# Side-chain swaps in a minibinder against a Sen15 domain protein

The target was the tRNA-splicing endonuclease subunit Sen15 domain-containing protein from Peniophora sp. CONT.

Target sequence: MEAHPTFAALAPFFARYSPAVQGVAFQTYNDLLLSQRWADPRVLDLPACVRCAFEGVPPNSDCRALVVPCALVESISLDWLDRAFEGMDRPEKIFLAIVSDDSSIVYYKLTACINKPPV

Starting binder sequence: RYLKIEIVRKGVSPEEIYEEAGILLKVLKRNDKNGKYRIVYMELEEEDGETTITIWLEKVEEQ

Here is the predicted structure of the unmutated complex.
Amino acid sequence: MEAHPTFAALAPFFARYSPAVQGVAFQTYNDLLLSQRWADPRVLDLPACVRCAFEGVPPNSDCRALVVPCALVESISLDWLDRAFEGMDRPEKIFLAIVSDDSSIVYYKLTACINKPPV
Amino acid sequence: RYLKIEIVRKGVSPEEIYEEAGILLKVLKRNDKNGKYRIVYMELEEEDGETTITIWLEKVEEQ
Repeated sequence: MEAHPTFAALAPFFARYSPAVQGVAFQTYNDLLLSQRWADPRVLDLPACVRCAFEGVPPNSDCRALVVPCALVESISLDWLDRAFEGMDRPEKIFLAIVSDDSSIVYYKLTACINKPPV
Repeated sequence: RYLKIEIVRKGVSPEEIYEEAGILLKVLKRNDKNGKYRIVYMELEEEDGETTITIWLEKVEEQ
């Protein structure tokens, strides 16, 4: 049993998903709270991608943002990302958190756009 | 419809941020066996000590 303060927030979702998914979710949520210092963190369910997701207010921002955790070694695809947007009620943007073997986490900002690029 | 990927980093050279973007795109392309997206636009901007790469992907119709 894990004694981390963040485990209680994740526990309702852990039984639904594999240990690998649980691990990346735990690492990402801890990073958001402890390293990135996001405010008002919440855990969301994202069954379309077989994992949980997160919501909170990044530092220096007054807008809530969404984060989807993923291991670098996972078989994610552009279709998978499309399902992530659909599964979160088509937000304008999400952050994709990619967790590597050494527990480092890199965040990518993804925006779903109707309009074509400025070119 | 389009997907915009933005990578924003502080104190990172254009070459470094291009390399990071390439790793992400390689991971995504590795798993996209249907070729449902293509890169239609890519730009790099430097502003206030931040470097931003913006990549636009267009969904190719499956029908």

All complexes described here were modeled, and every binding outcome is a prediction drawn from them, not a measurement.

## The binder's third and first strands

Step 1 introduced N34H and L57E into the starting binder, the initial working design. Loop residue N34 had no steady target contact, while L57, on the third strand, lay against target L78. Predicted affinity fell sharply, and both swaps were discarded. The variant could not be placed reliably on the target. A carboxylate beside a hydrophobic leucine was a plausible cause, although N34H may have contributed.

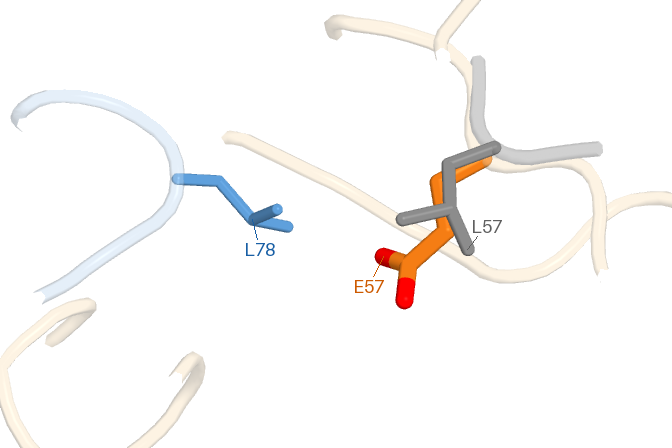
Binder swap L57E near target L78, with the old side chain in gray, the new one in orange and target residues in blue. These views use one predicted model apiece and draw its polar contacts as dashes; only those that persist from model to model count as bonds in the text.

Step 2 combined E6K and R9F on the first strand. E6 shared a backbone hydrogen bond and a salt bridge with target K109, and R9 hydrogen-bonded to the backbone of target Y107. The result was a large predicted loss, so neither was kept. No dependable complex emerged. Lysine would have replaced attraction to K109 with repulsion, and phenylalanine lacks arginine's side-chain hydrogen-bond donors.

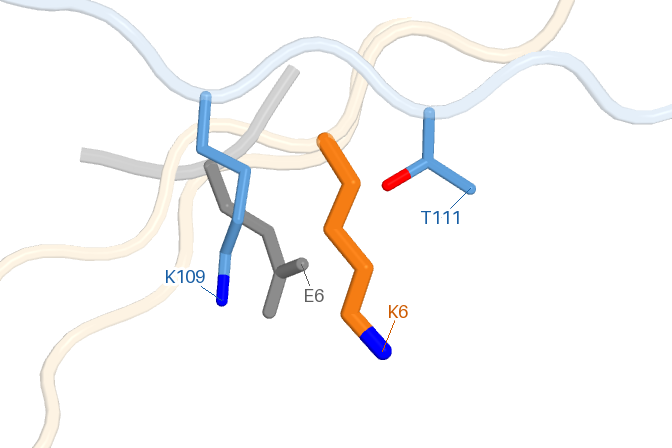
Binder swap E6K with target K109 and T111.

## The helix and the surface around target I76

Step 3 paired L28R with E62M. Helix residue L28 nestled among target I76, S77, L78 and L81, whereas loop residue E62 made no lasting contact. Predicted binding was greatly reduced, and the pair was dropped. The binding mode became uncertain, probably because a long, charged side chain was ill suited to this largely nonpolar patch.

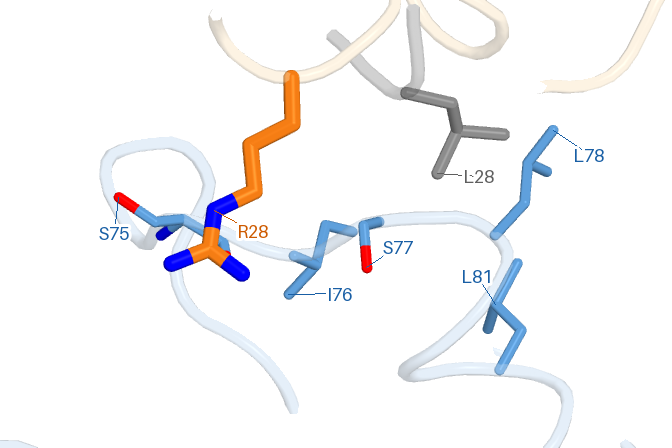
Binder swap L28R, overlaid on the earlier design's pose, with target S75, I76, S77, L78 and L81.

In step 4, L28H and L57Y replaced two leucines that both touched target L78. Predicted affinity was far lower, and the working design stayed as it was. The model found no convincing placement. Both new side chains were rigid rings with polar groups, which may have fitted this surface less well than branched hydrocarbon.

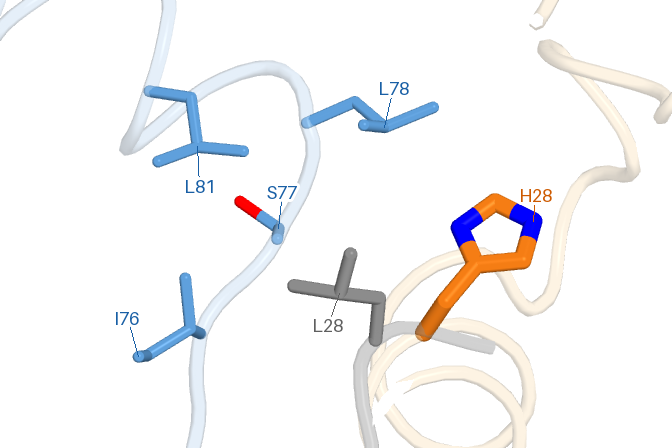
Binder swap L28H with target I76, S77, L78 and L81.

Step 5 made two helix swaps, E20K and V27W. E20 had rested on target Y108, and V27 on target I76. Predicted binding was essentially unchanged, and the swaps were not adopted. K20 touched target V106 and formed a backbone hydrogen bond to Y108, while W27 spread across target C70, L72, I76, L78, L96 and I98. However, binder L28 lost target I76, N31 lost target S75, and R9 lost its bond to target Y107. The bulky indole may have gained its contacts at its neighbors' expense.

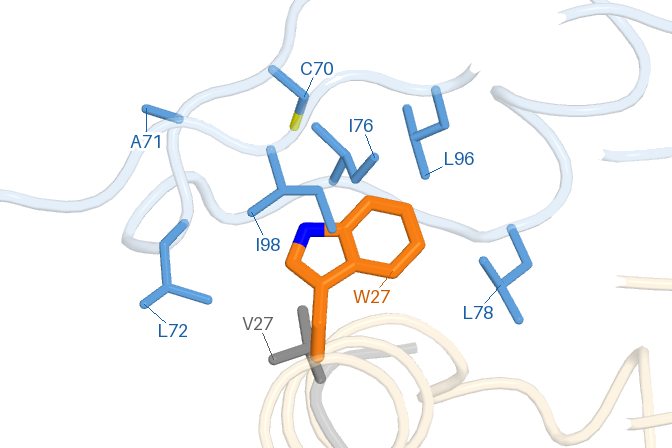
Binder swap V27W with target C70, A71, L72, I76, L78, L96 and I98.

## The paired strands, the helix and the target's tail

Step 6 applied E6M and I7V, altering the salt-bridge partner of target K109 and an adjacent isoleucine that leaned on target Y108. Predicted affinity fell, and both were rejected. The variant's position on the target was poorly defined. Methionine could not pair with the lysine's charge, and valine offered less reach toward the tyrosine; either could have mattered.

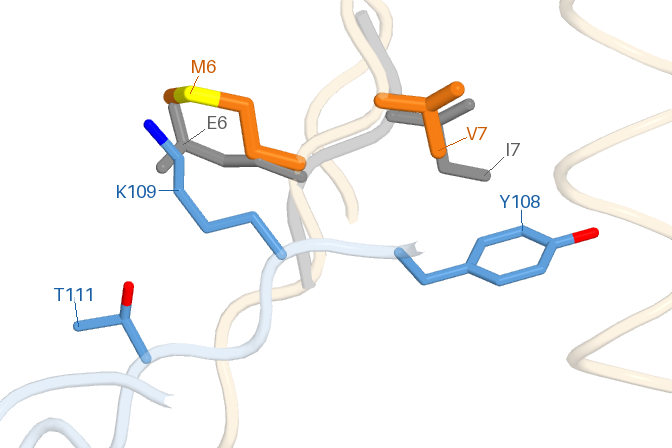
Binder swaps E6M and I7V with target Y108, K109 and T111.

Step 7 joined L28K to Y41H. L28 occupied the patch around target I76 and L81, and Y41, on the second strand, covered P117, P118 and V119 in the target's C-terminal tail. A large predicted loss followed, leaving the working design intact. No reliable complex was obtained. Together with the arginine and histidine variants, this suggested that position 28 needed a nonpolar side chain, though it was never changed alone.

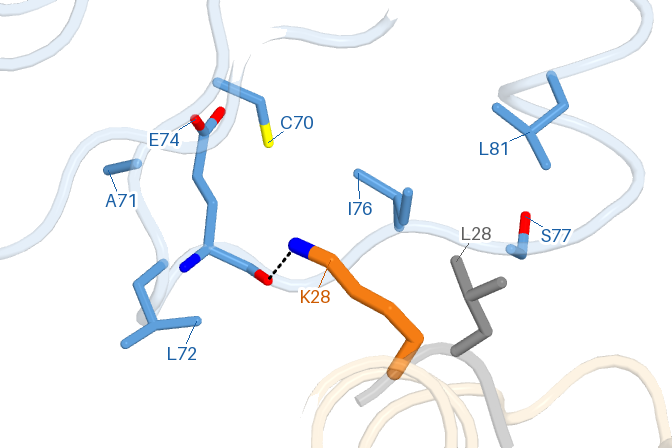
Binder swap L28K with target C70, A71, L72, E74, I76, S77 and L81.

Step 8 tested Y2Q with E6Y. Y2 shared a backbone hydrogen bond with target C113 and lay against it and N115, K116 and P117; E6 paired with target K109. Predicted binding was much reduced, and neither swap was retained. The model did not settle on an arrangement. Losing both an aromatic surface and a charge pair may have loosened the first strand at separate points.

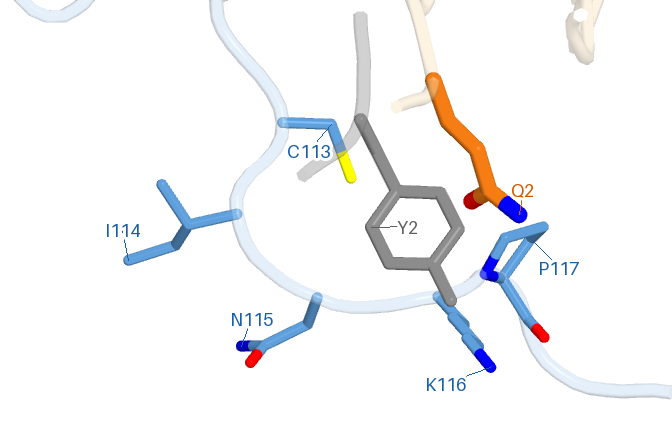
Binder swap Y2Q with target C113, I114, N115, K116 and P117.

Step 9 brought together G35I and W56V. Loop residue G35 had no steady target contact, while W56, on the third strand, pressed against target C113, P117 and P118. Predicted affinity rose substantially, and the variant became the working design. I35 also stayed clear of the target, and V56 touched only P117. Elsewhere, binder Y2 gained target I114, K4 gained P117 and E20 gained V106, while R9 lost its bond to Y107. Removing the large indole may have let the target's tail settle against the first strand, but an effect of I35 on the binder's own fold could not be excluded.

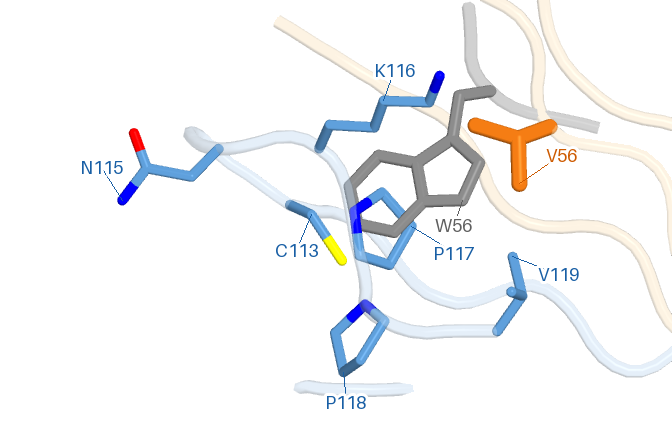
Binder swap W56V with target C113, N115, K116, P117, P118 and V119.

## Along the first strand and the helix face

Step 10 exchanged two charged residues through R9M and E62K. R9 now only grazed target V106, and E62 had no stable partner. Predicted affinity stayed about level, so the swaps were set aside. Neither new residue contacted the target steadily. Binder I23 gained target L72, while K4, E20 and V40 lost target P117, V106 and K116, respectively. Positions 9 and 62 appeared to contribute little in this design.

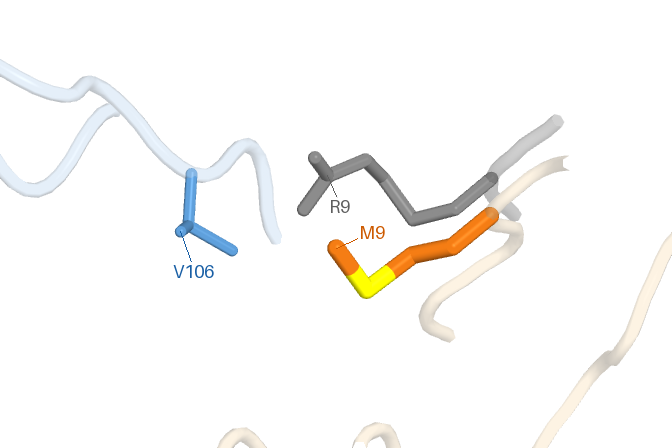
Binder swap R9M with target V106.

Step 11 coupled Y2R with E62H. Y2 lay along target I114 through P117, and E62 remained unengaged. Predicted affinity was much lower, and the pair was discarded. R2 kept the backbone bond to target C113 and touched that residue, but gave up the tyrosine's contacts with the tail; H62 found no steady partner. Binder R9 regained its bond to target Y107, while K4, E20 and V40 lost the same contacts as in step 10. Since that step had been neutral, the missing aromatic ring was the likelier cause.

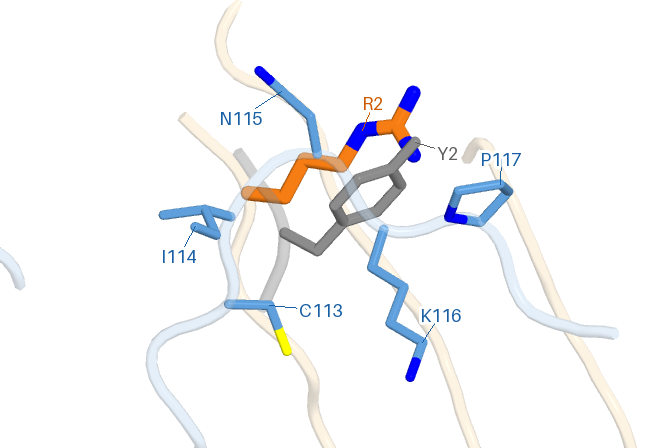
Binder swap Y2R with target C113, I114, N115, K116 and P117.

Step 12 comprised R1I and I5V. The N-terminal R1 formed a salt bridge with target D82, and first-strand I5 sat against target Y108 and L110. This gave a predicted loss, and the working design was retained. I1 only brushed target C113 and I114, V5 kept both of the isoleucine's partners, and binder V40 lost target K116. The shorter valine may have filled its space less completely, though its effect could not be separated from that of the lost salt bridge.

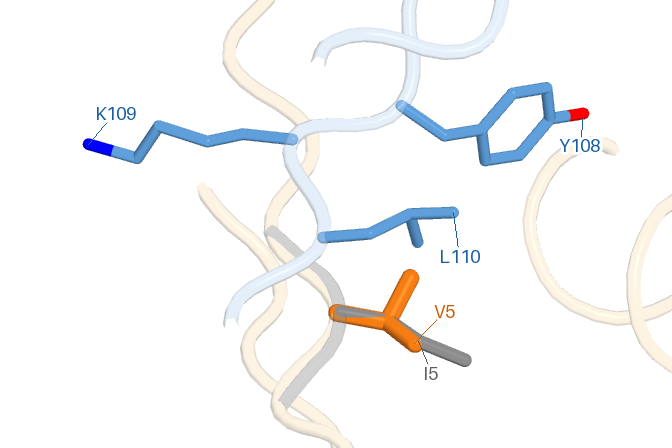
Binder swap I5V with target Y108, K109 and L110.

Step 13 changed adjacent helix residues with I23V and L24Y. I23 lightly touched target L72 and Y108, and L24 rested on Y108. Predicted binding was strongly reduced, and neither was carried forward. The variant had no trustworthy placement. A tyrosine at position 24 may have been too large for the space beside the target's own tyrosine.

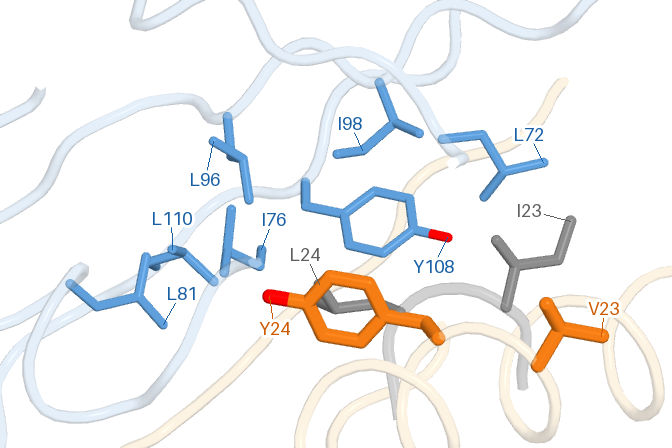
Binder swaps L24Y and I23V with target L72, I76, L81, L96, I98, Y108 and L110.

Step 14 combined Y2Q with E6D. Y2 contacted the target's tail, while E6 lay against target K109 and shared a backbone bond with it. Predicted affinity dropped steeply, and the swaps were rejected. The complex was left undefined. Aspartate preserved the negative charge, so the missing tyrosine or the shorter reach at position 6 was the more likely explanation.

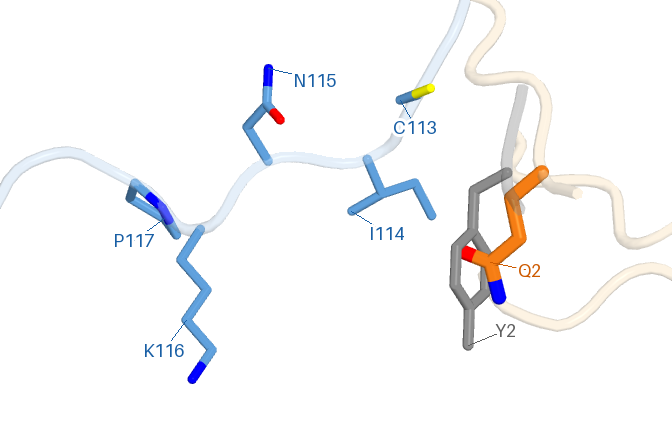
Binder swap Y2Q with target C113, I114, N115, K116 and P117.

Step 15 introduced I5T and E20Y. I5 touched target Y108 and L110, while E20 touched target V106 and made a backbone hydrogen bond to Y108. Predicted affinity was lower, and the working design did not change. Y20 preserved both interactions, but T5 retained only L110. As with valine, a smaller side chain at position 5 probably weakened the packing, here with a polar hydroxyl added.

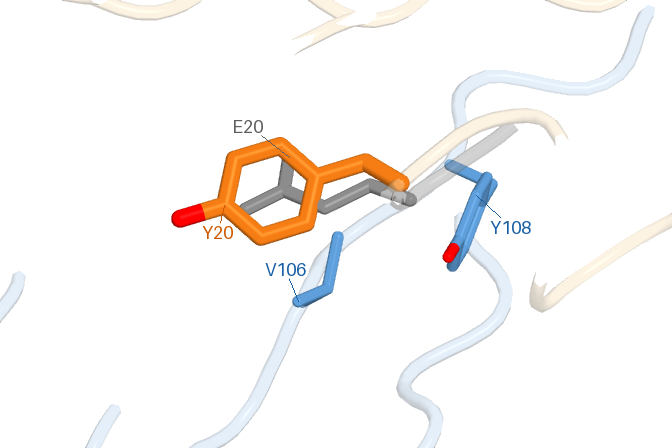
Binder swap E20Y with target V106 and Y108.

Step 16 paired R1G with V27M. R1 was salt-bridged to target D82, and V27 touched only target I76. Predicted binding was improved, and both swaps entered the working design. G1 barely reached target C113 and I114, whereas M27 extended across target L72, I76 and I98. Binder N31 lost its contacts with target S75 and I76, including a hydrogen bond. Flexible methionine may have filled the hydrophobic surface without displacing L28 as tryptophan seemed to. The R1 salt bridge appeared dispensable here, which made I5V the stronger suspect in step 12.

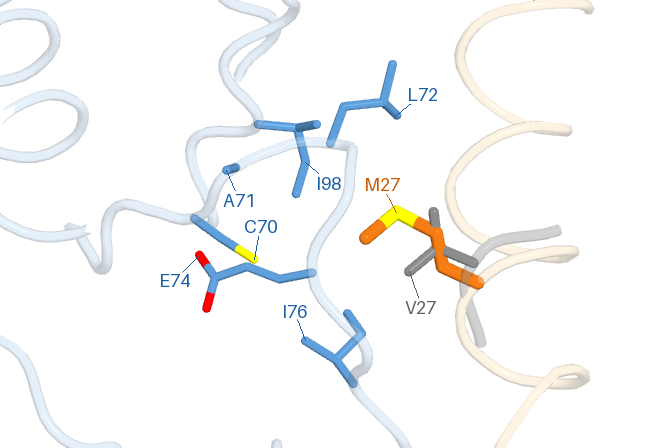
Binder swap V27M with target C70, A71, L72, E74, I76 and I98.

Step 17 made the swaps I7L and E16R. I7 leaned on target Y108, and helix residue E16 had no steady target contact. There was a predicted gain, and both were kept. L7 still touched Y108 and R16 remained unengaged, so the contacts did not explain the gain. A better fit of leucine's shape or an indirect effect of the charge reversal was possible.

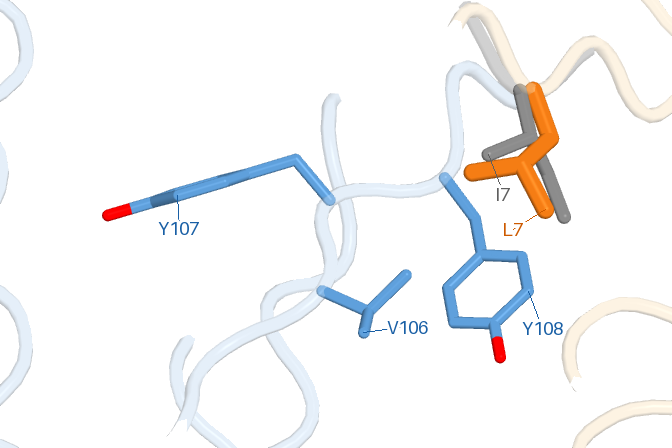
Binder swap I7L with target V106, Y107 and Y108.

## The interface as a whole

The design from step 17 was the best overall, carrying R1G, I7L, E16R, V27M, G35I and W56V. Its interface was modeled with confidence, and its predicted affinity was far higher than that of the starting binder.

Final binder sequence: GYLKIELVRKGVSPERIYEEAGILLKMLKRNDKNIKYRIVYMELEEEDGETTITIVLEKVEEQ

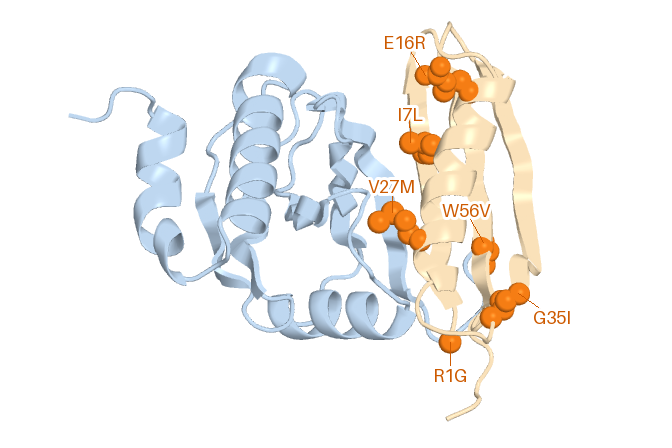
The whole final complex, with the target in pale blue, the binder in pale orange and side chains that differ from the start as orange spheres.

The predictions favored a binder that paired its first strand with the target's, with backbone bonds from Y2, K4 and E6 to target C113, T111 and K109. Along that strand they favored tyrosine at position 2 against the target's tail, glutamate at 6 opposite K109, and full-sized aliphatic residues at 5 and 7 against L110 and Y108. On the helix, they favored leucine at 24 beside target Y108, methionine at 27 across L72, I76 and I98, and leucine at 28 against I76, L78 and L81. A compact valine at 56 appeared to suit target P117. Binder Y37 on target L78, Y41 on V119 and the K59 salt bridge to D82 also remained in the modeled interface.

The predictions disfavored charged or polar residues at 28 and 57, replacement of Y2 or E6, smaller side chains at 5 and 7, and a bulky ring at 24, while tryptophan at 27 brought no evident benefit. Because every swap was made with a partner, these preferences remained inferences from paired changes.